# Binding a helical face of a Pelagomonadales ubiquinone biosynthesis protein: a design review

The target is a ubiquinone biosynthesis protein from Pelagomonadales, possibly one domain of it. The binder is a nanobody, numbered sequentially along the chain. Both the structures and the changes in binding reported here come from computation; none has been measured.

Target sequence: MRTTLCAAFASIAAALRTTHRRALLLSPASLYPLAVRAEPLPSGRKELYALVADARRQLDPVPGLLEARKWDSVRAILITPPLSDCWGKNARPLLRDFAAALGDSGGDELAALEAREDAMSHLRYLDMAVYNNVFSPAGGDAAVSASKDLVRQYVELPAQELAASTKALDILVDLGKVK

Starting nanobody: EVQLVESGGGLVQPGGSLRLSCAASGRTDFIYVSAWFRQAPGQEREFVAGIDWLGINTLYADSVRGRFTNSRDNSKNTLYLQMNSLRAEDTAVYYCAALDWGPGYPHLSESDVDYWGQGTLVTVSS

The two are predicted to dock like this:
Amino acid sequence: MRTTLCAAFASIAAALRTTHRRALLLSPASLYPLAVRAEPLPSGRKELYALVADARRQLDPVPGLLEARKWDSVRAILITPPLSDCWGKNARPLLRDFAAALGDSGGDELAALEAREDAMSHLRYLDMAVYNNVFSPAGGDAAVSASKDLVRQYVELPAQELAASTKALDILVDLGKVK
Amino acid sequence: EVQLVESGGGLVQPGGSLRLSCAASGRTDFIYVSAWFRQAPGQEREFVAGIDWLGINTLYADSVRGRFTNSRDNSKNTLYLQMNSLRAEDTAVYYCAALDWGPGYPHLSESDVDYWGQGTLVTVSS
Repeated sequence: MRTTLCAAFASIAAALRTTHRRALLLSPASLYPLAVRAEPLPSGRKELYALVADARRQLDPVPGLLEARKWDSVRAILITPPLSDCWGKNARPLLRDFAAALGDSGGDELAALEAREDAMSHLRYLDMAVYNNVFSPAGGDAAVSASKDLVRQYVELPAQELAASTKALDILVDLGKVK
Repeated sequence: EVQLVESGGGLVQPGGSLRLSCAASGRTDFIYVSAWFRQAPGQEREFVAGIDWLGINTLYADSVRGRFTNSRDNSKNTLYLQMNSLRAEDTAVYYCAALDWGPGYPHLSESDVDYWGQGTLVTVSS
């Protein structure tokens, strides 16, 4: 069902021209890359490492985007491969295959699998933490200024999850550098 | 998979109160939104109340706003619907619902829901 999201979004875009544009204008944050079939993952350790390093680099602009309260821009990054392959429900098994390739070549597979679990969990919670449009009456800025709980939801929690995600991916990159 | 089990339905007089519970089990750490829907005989299931995974942001159908309170206890993976000032038109089967994705729009419908409970009957009558 999620593999038809491109067709569904095209239909939703047409509906925006009738009267429901407010419900559909924020839909980019609900797009998953599942609407486009992803290329098969490479099998070699070097090629898998390059994808893991690319995923780590995709996080580089995220601290600034969080500070600027660009929640949908952060979500757009998180759902873009190869980073989305680190946490997505139906994503390619990038970190699993990378850990296996490390093990096959004398690297530390167990450490990679532990860091994979951390990366998957914290990247998903980062996406959930910046998810802010379904129930907010005015979107990001009004919601952030309203209460202590909303400040925690929109400011503190995303920063904490980003730091944990970054740490986990840094561990994976470092493990991939060891011969 | 996520499994949802509702409880707390029953017969109550107009003006009365009732609290529904929904226990969630399985892969619940991927749930972005939890919700209540209801279905009266011969009608489509309609949205009643929604709550995000933090338990902070809530949305209510106009017909229940001010009377119903949606809440959750994350330590028990349990969603609650406190229903006060009940009316005859609140008579329905109430369904717990969960979404394992974050829609970018506030108007939830049946087609947005990934997981359903089996329902609990609420009857409001003298």

The site is mostly helical and chemically mixed. Target Y131, V134 and F135 form a greasy, aromatic patch, with Y125 and M128 nearby. Around them lie charges (R75, K89, R124, D127, D149) and polar groups (N132, Q153). A binder has to cover the patch without stranding the polar groups. The starting design sets CDR2 residues W53, L54, I56 and L59 on the helices. CDR1 Y32 hydrogen-bonds to target D127, and CDR3 D100 pairs with target R2 and K89. This is the first baseline.

## 1. G102P and Y105P

Two CDR3 replacements, G102P and Y105P, are together expected to enhance affinity, and the design becomes the baseline. G102 makes a backbone hydrogen bond to target R75; P102 keeps it and also packs against Y131. Y105 only grazes V134, whereas P105 sits firmly on it. Added nonpolar contact with the patch probably helps, though the pose also shifts and the two edits are not separated.

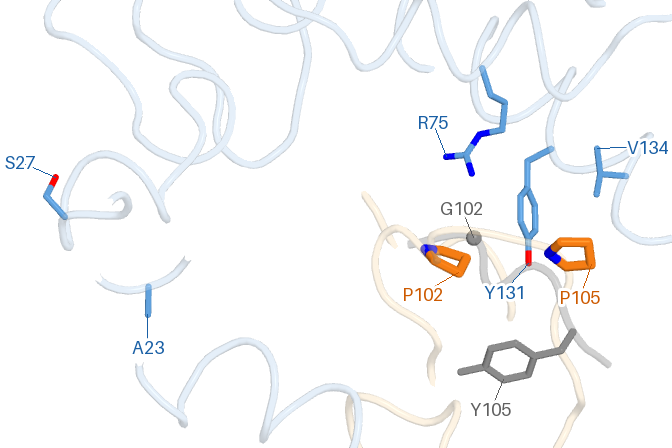
G102P and Y105P near target R75, Y131 and V134, with the old side chains gray, the new ones orange and the target's residues blue. Throughout, dashed lines are the polar contacts of just the one model drawn; the discussion ignores those that don't recur across predictions.

## 2. I31Y, Y32D, I56F and D100E

This design combines I31Y and Y32D in CDR1, I56F in CDR2 and D100E in CDR3. It is expected to reduce affinity severely, so the baseline stands. The model finds no pose it can trust, and the new contacts cannot be read. In the baseline, Y32 hydrogen-bonds to target D127 and packs on M128 and Y131, I56 rests on Y154, and D100 pairs with K89. An acid at 32 would face the acidic D127, a likely source of repulsion.

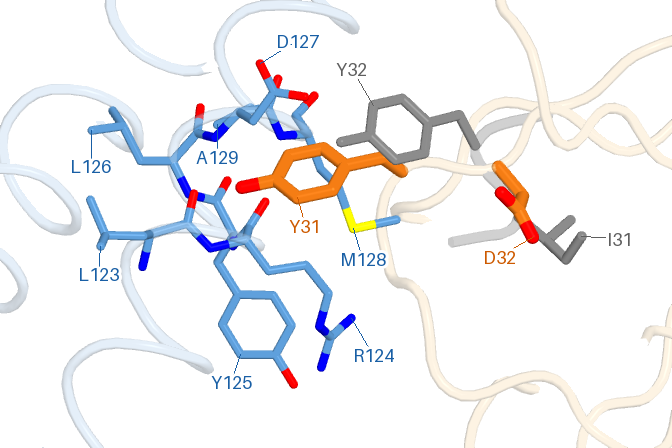
Y32D and I31Y, laid onto the earlier design's pose, beside target D127, M128 and R124.

## 3. D29N, F30I, L54M and I56F

Here D29N and F30I alter CDR1 while L54M and I56F alter CDR2. A large drop in affinity is expected, and the baseline is kept. D29 lies against target R124, F30 spans W87, G88, K89 and R124, L54 touches L157, and I56 touches Y154. No reliable arrangement replaces these contacts. F30I removes an aromatic ring from a spot beside a tryptophan and two cations, which may contribute; the other three edits could matter as much.

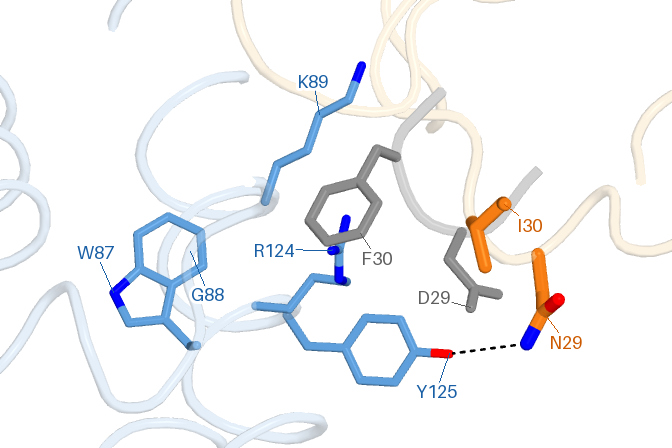
F30I and D29N near target W87, G88, K89 and R124.

## 4. R27K and P105D

R27K in CDR1 and P105D in CDR3 are expected to reduce affinity greatly, leaving the baseline unchanged. R27 has only a glancing contact with target K89, and lysine keeps its positive charge. P105 packs on V134, where aspartate would put a charge against a nonpolar side chain. That mismatch is the likelier problem, but the predicted pose is too uncertain to confirm it.

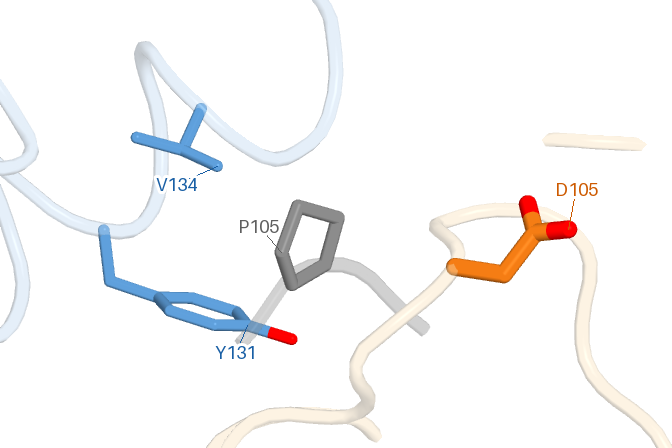
P105D, laid onto the earlier design's pose, near target Y131 and V134.

## 5. W53I and L59N

Both replacements, W53I and L59N, fall in CDR2. Affinity is expected to fall steeply, and the baseline remains. W53 covers target Y125 and M128, and L59 packs on F135. Isoleucine gives up the aromatic ring, and asparagine offers a polar group to a phenylalanine, so both probably weaken nonpolar packing. With no dependable pose, their shares cannot be divided.

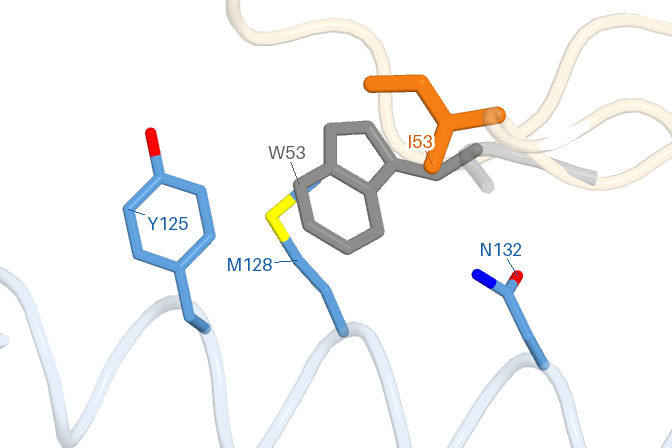
W53I near target Y125, M128 and N132.

## 6. D29N, D52S, W101P and P106A

D29N, D52S, W101P and P106A change all three CDRs at once. The design is expected to reduce affinity by a wide margin and is not carried forward. Before the change, D29 contacts target R124, D52 lies on N132 and F135, W101 covers W87, G88 and K89, and P106 meets F135. Afterwards the placement is unreliable. Losing the broad indole of W101 is a plausible part of the cost, though four edits came together.

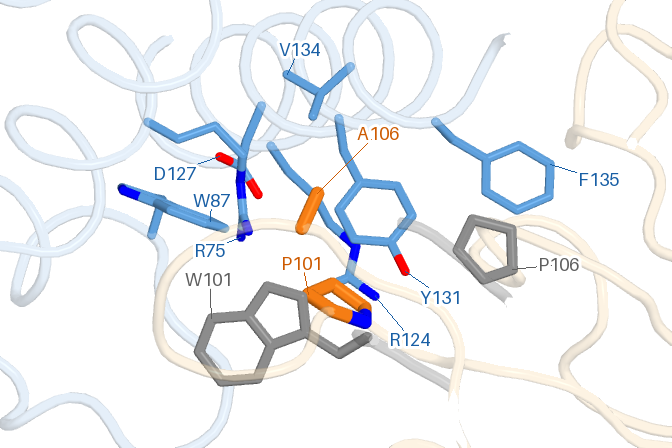
W101P and P106A near target W87, Y131, V134 and F135.

## 7. Y32I and D52E

With Y32I in CDR1 and D52E in CDR2, affinity is expected to be strongly reduced; the baseline holds. Y32 combines a hydrogen bond to target D127 with packing on M128 and Y131. Isoleucine can pack but cannot make that side-chain hydrogen bond, which probably hurts. D52 touches N132 and F135, and glutamate keeps its charge on a longer chain. The model gives no clear picture of either new residue.

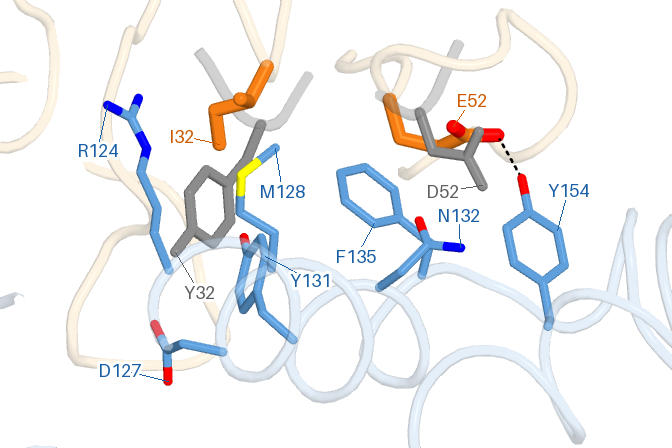
Y32I and D52E near target D127, M128, Y131, N132 and F135.

## 8. F30W and P103E

F30W in CDR1 and P103E in CDR3 are expected to reduce affinity, though less drastically than the designs whose poses fail. The baseline stays. W30 keeps every contact of F30, with target W87, G88, K89 and R124. P103 loses its backbone hydrogen bond to R75, and E103 merely brushes R75 and I79. The pose moves and P106 gains packing on Y131. These contacts do not settle which change is responsible.

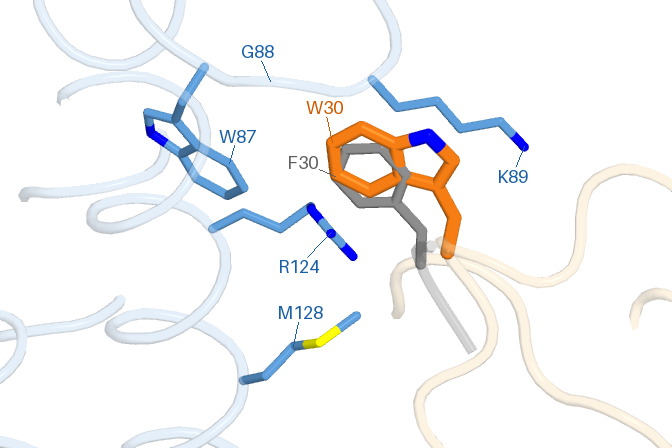
F30W among target W87, G88, K89, R124 and M128.

## 9. N57Q, L59F and P103Q

The replacements are N57Q and L59F in CDR2 and P103Q in CDR3. This design is expected to enhance affinity and becomes the baseline. Q57 retains the hydrogen bond to target S136 but not the one N57 made to Y154, and F59 still packs on F135. Q103, like glutamate before it, lacks the backbone hydrogen bond to R75 and only skims R75 and I79. The listed contacts shrink overall, so they do not explain the gain.

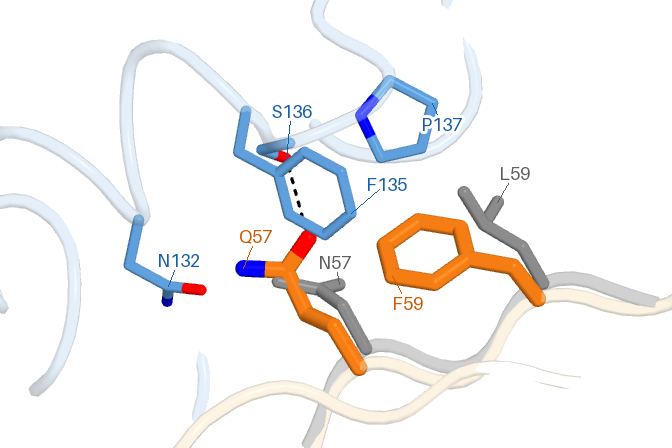
N57Q and L59F near target N132, F135 and S136, with the old binder laid onto the new pose.

## 10. W53Y and L99I

W53Y in CDR2 and L99I in CDR3 are predicted to enhance affinity, and they are carried forward. W53 packs on target Y125, M128 and L157 and hydrogen-bonds to the backbone of M128. Y53 keeps Y125 and M128, gives up L157 and adds A129. I99 just reaches Y131, where L99 had no steady contact. The pose shifts, and Y32 gains a backbone hydrogen bond to N132. Tyrosine still supplies an aromatic face, which probably helps it to stand in for tryptophan.

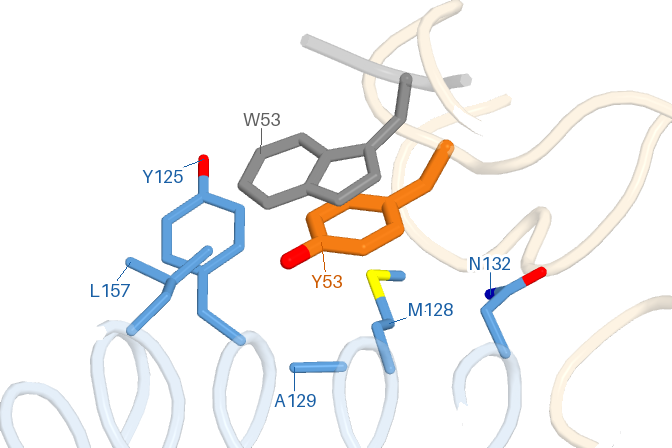
W53Y near target Y125, M128, A129, N132 and L157.

## 11. S34T, D52G, F59L and L108Y

S34T, D52G, F59L and L108Y are introduced together. Enhanced affinity is expected, and this design is the new baseline. Position 34 touches nothing on the target before or after. G52 leaves only a faint contact with target N132, while L59 keeps the packing on F135. L108 already packs on F135; Y108 does too, and its side chain hydrogen-bonds to the backbone of V134 and F135. That added polar contact is a reasonable explanation, but not an isolated one.

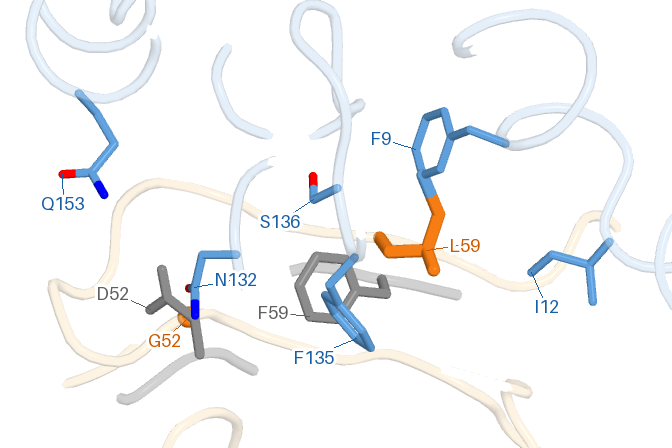
F59L and D52G near target N132, F135, S136 and Q153.

## 12. Q57N, P105Y and Y108L

Q57N in CDR2 joins P105Y and Y108L in CDR3. The combination is expected to reduce affinity, and the baseline is retained. N57 contacts the backbone of target N132 but loses the hydrogen bonds Q57 made to N133 and Q153. Y105 leaves P28, A29 and Y32 for D72 and V134. L108 still packs on F135 but cannot hydrogen-bond through its side chain, a likely part of the loss.

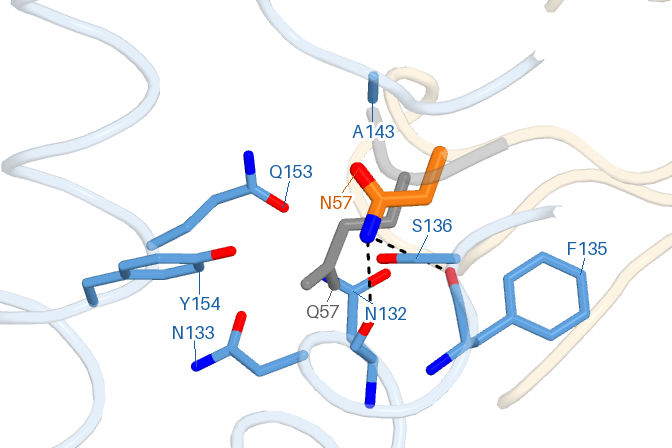
Q57N near target N132, N133, S136 and Q153.

## 13. G52Y, Y53T, L59I and Y108M

Three CDR2 replacements, G52Y, Y53T and L59I, accompany Y108M in CDR3. Affinity is expected to drop sharply, so the baseline stands. Y52 gains packing on target Y131, N132, F135 and S136. Against that, T53 barely meets M128, I59 moves from F135 to P137, and M108 has no steady contact. Losing the aromatic rings at 53 and 108 probably outweighs what Y52 adds.

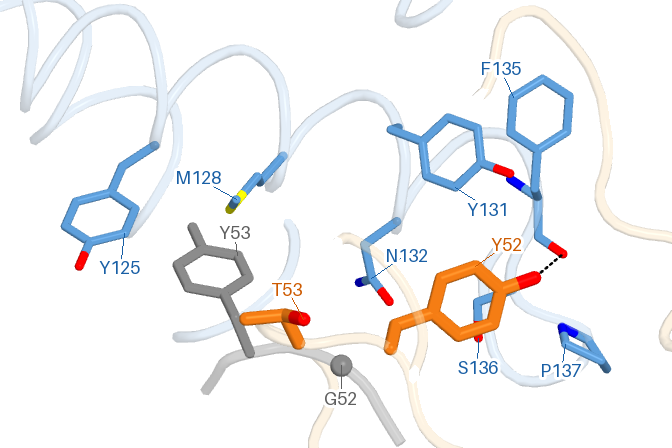
Y53T and G52Y near target Y125, M128, Y131, N132 and F135.

## 14. G52D and Y53W

G52D and Y53W sit side by side in CDR2. They are expected to cause a large reduction in affinity, and neither is kept. D52 packs on target N132. W53, however, touches only M128, where Y53 also reaches Y125, A129 and N132 and makes a backbone hydrogen bond to N132. The larger ring makes fewer contacts here, so size alone is unlikely to be what this position needs.

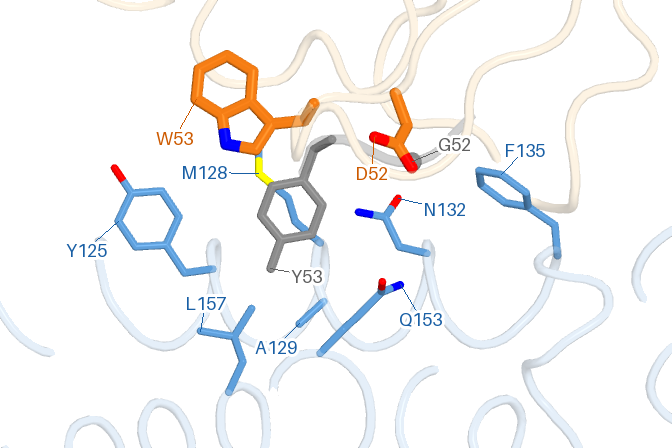
Y53W and G52D near target Y125, M128, A129 and N132.

## 15. Y53A and Q57Y

Y53A and Q57Y, both in CDR2, are expected to reduce affinity heavily; the baseline does not change. A53 retains only target M128. Y57 packs on F135 but gives up Q57's contacts with N132, N133 and Q153. L54 and I56 pick up some packing as the pose shifts, while G104 loses its backbone hydrogen bond to R75. Alanine's small side chain probably cannot cover what tyrosine did.

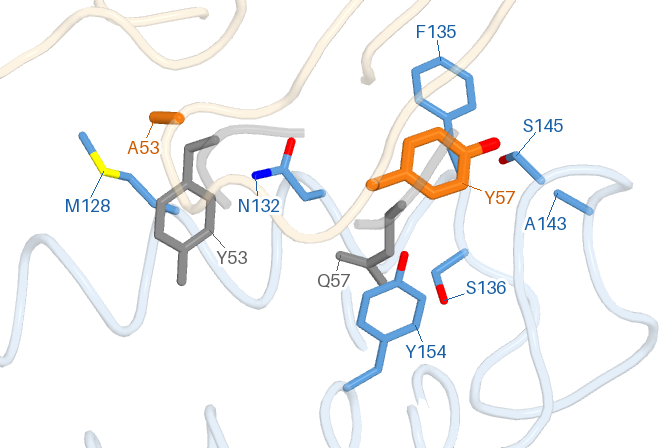
Q57Y and Y53A near target M128, N132, F135 and S136.

## 16. P102G and P105S

In CDR3, P102G and P105S are expected to reduce affinity, and the baseline stays in place. G102 keeps the backbone hydrogen bond to target R75 but no longer packs on Y131. S105 exchanges nonpolar contact with P28, A29 and Y32 for a hydrogen bond to D72. Lost nonpolar cover at the two positions is the probable cause.

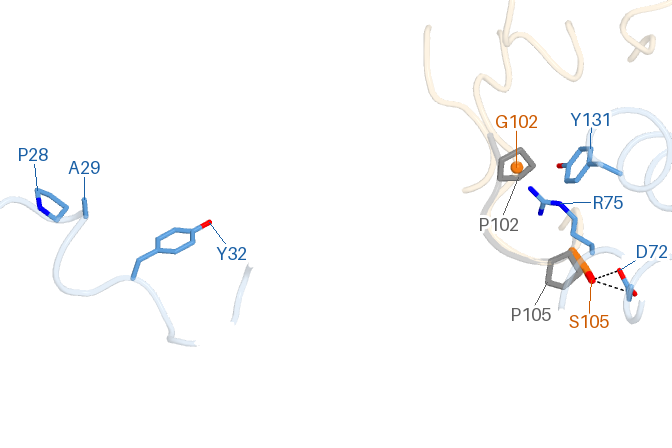
P105S and P102G near target P28, A29, Y32, D72, R75 and Y131.

## 17. F30G, Y53N, P105L and P106V

F30G, Y53N, P105L and P106V span all three CDRs. A severe reduction in affinity is expected, and the baseline is unchanged. G30 is left with slight contact to target R124 and M128, far from F30's reach across W87, G88 and K89. N53 holds M128 and a backbone hydrogen bond to N132, and L105 keeps only P28. V106 preserves its packing on Y131, V134 and F135. The missing rings at 30 and 53 are the likeliest cause.

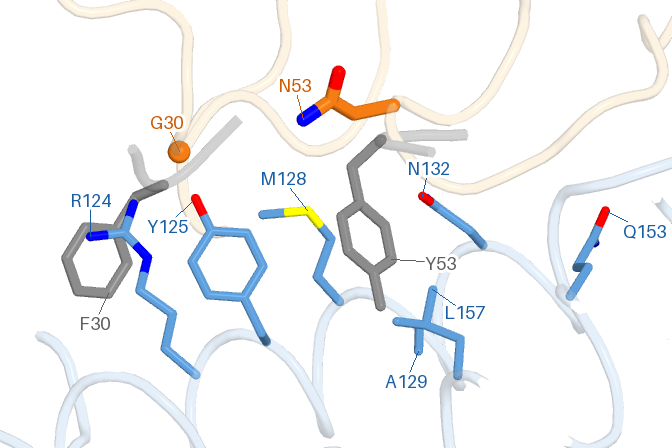
Y53N and F30G near target R124, Y125, M128, A129 and N132.

## The best design

The best design is the one from section 11, and its affinity is expected to be greatly enhanced over the starting nanobody. It differs from the start by S34T, D52G, W53Y, N57Q, L99I, G102P, P103Q, Y105P and L108Y.

Final nanobody: EVQLVESGGGLVQPGGSLRLSCAASGRTDFIYVTAWFRQAPGQEREFVAGIGYLGIQTLYADSVRGRFTNSRDNSKNTLYLQMNSLRAEDTAVYYCAAIDWPQGPPHYSESDVDYWGQGTLVTVSS

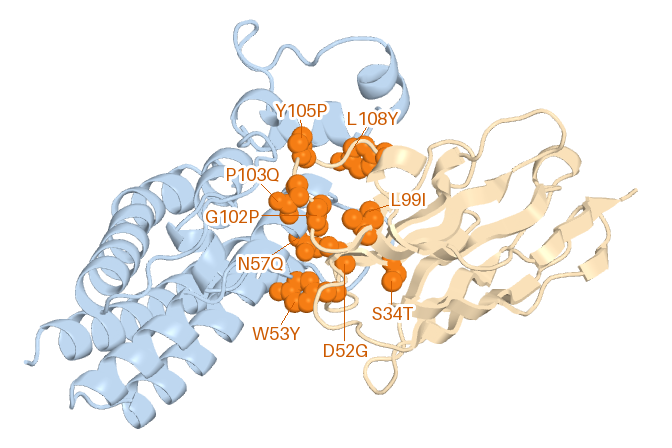
The whole final complex, with the target pale blue, the binder pale orange and the side chains that differ from the start as orange spheres.

## What this target wants from a binder

The predictions favor aromatic side chains at several binder positions. F30 and W101 cover target W87, G88 and K89. Y32 joins packing on M128 and Y131 to a hydrogen bond with D127, and neither an acid nor an aliphatic residue fares well there. Y53 spans Y125, M128, A129 and N132; small, aliphatic or polar replacements all sit in weaker designs, and tryptophan does no better once tyrosine is in place. Y108 packs on F135 and hydrogen-bonds to the backbone of V134 and F135, which leucine and methionine do not.

Prolines at 102, 105 and 106 suit the nonpolar surface around P28, Y131, V134 and F135. At 105, aspartate, serine, tyrosine and leucine all appear in weaker designs. Position 59 wants a nonpolar side chain on F135: leucine and phenylalanine both appear in improved designs, asparagine and isoleucine only in weaker ones. Q57 serves the polar strip of N132, N133 and Q153, and D100 answers the charge of K89.

What to avoid is an acid facing D127, a charge on V134, or the loss of a ring that spans several target residues. Extra contacts are no guarantee, as G52Y shows. Every design changed at least two residues, so these preferences are inferences about positions, and single replacements would be the clearest way to test them.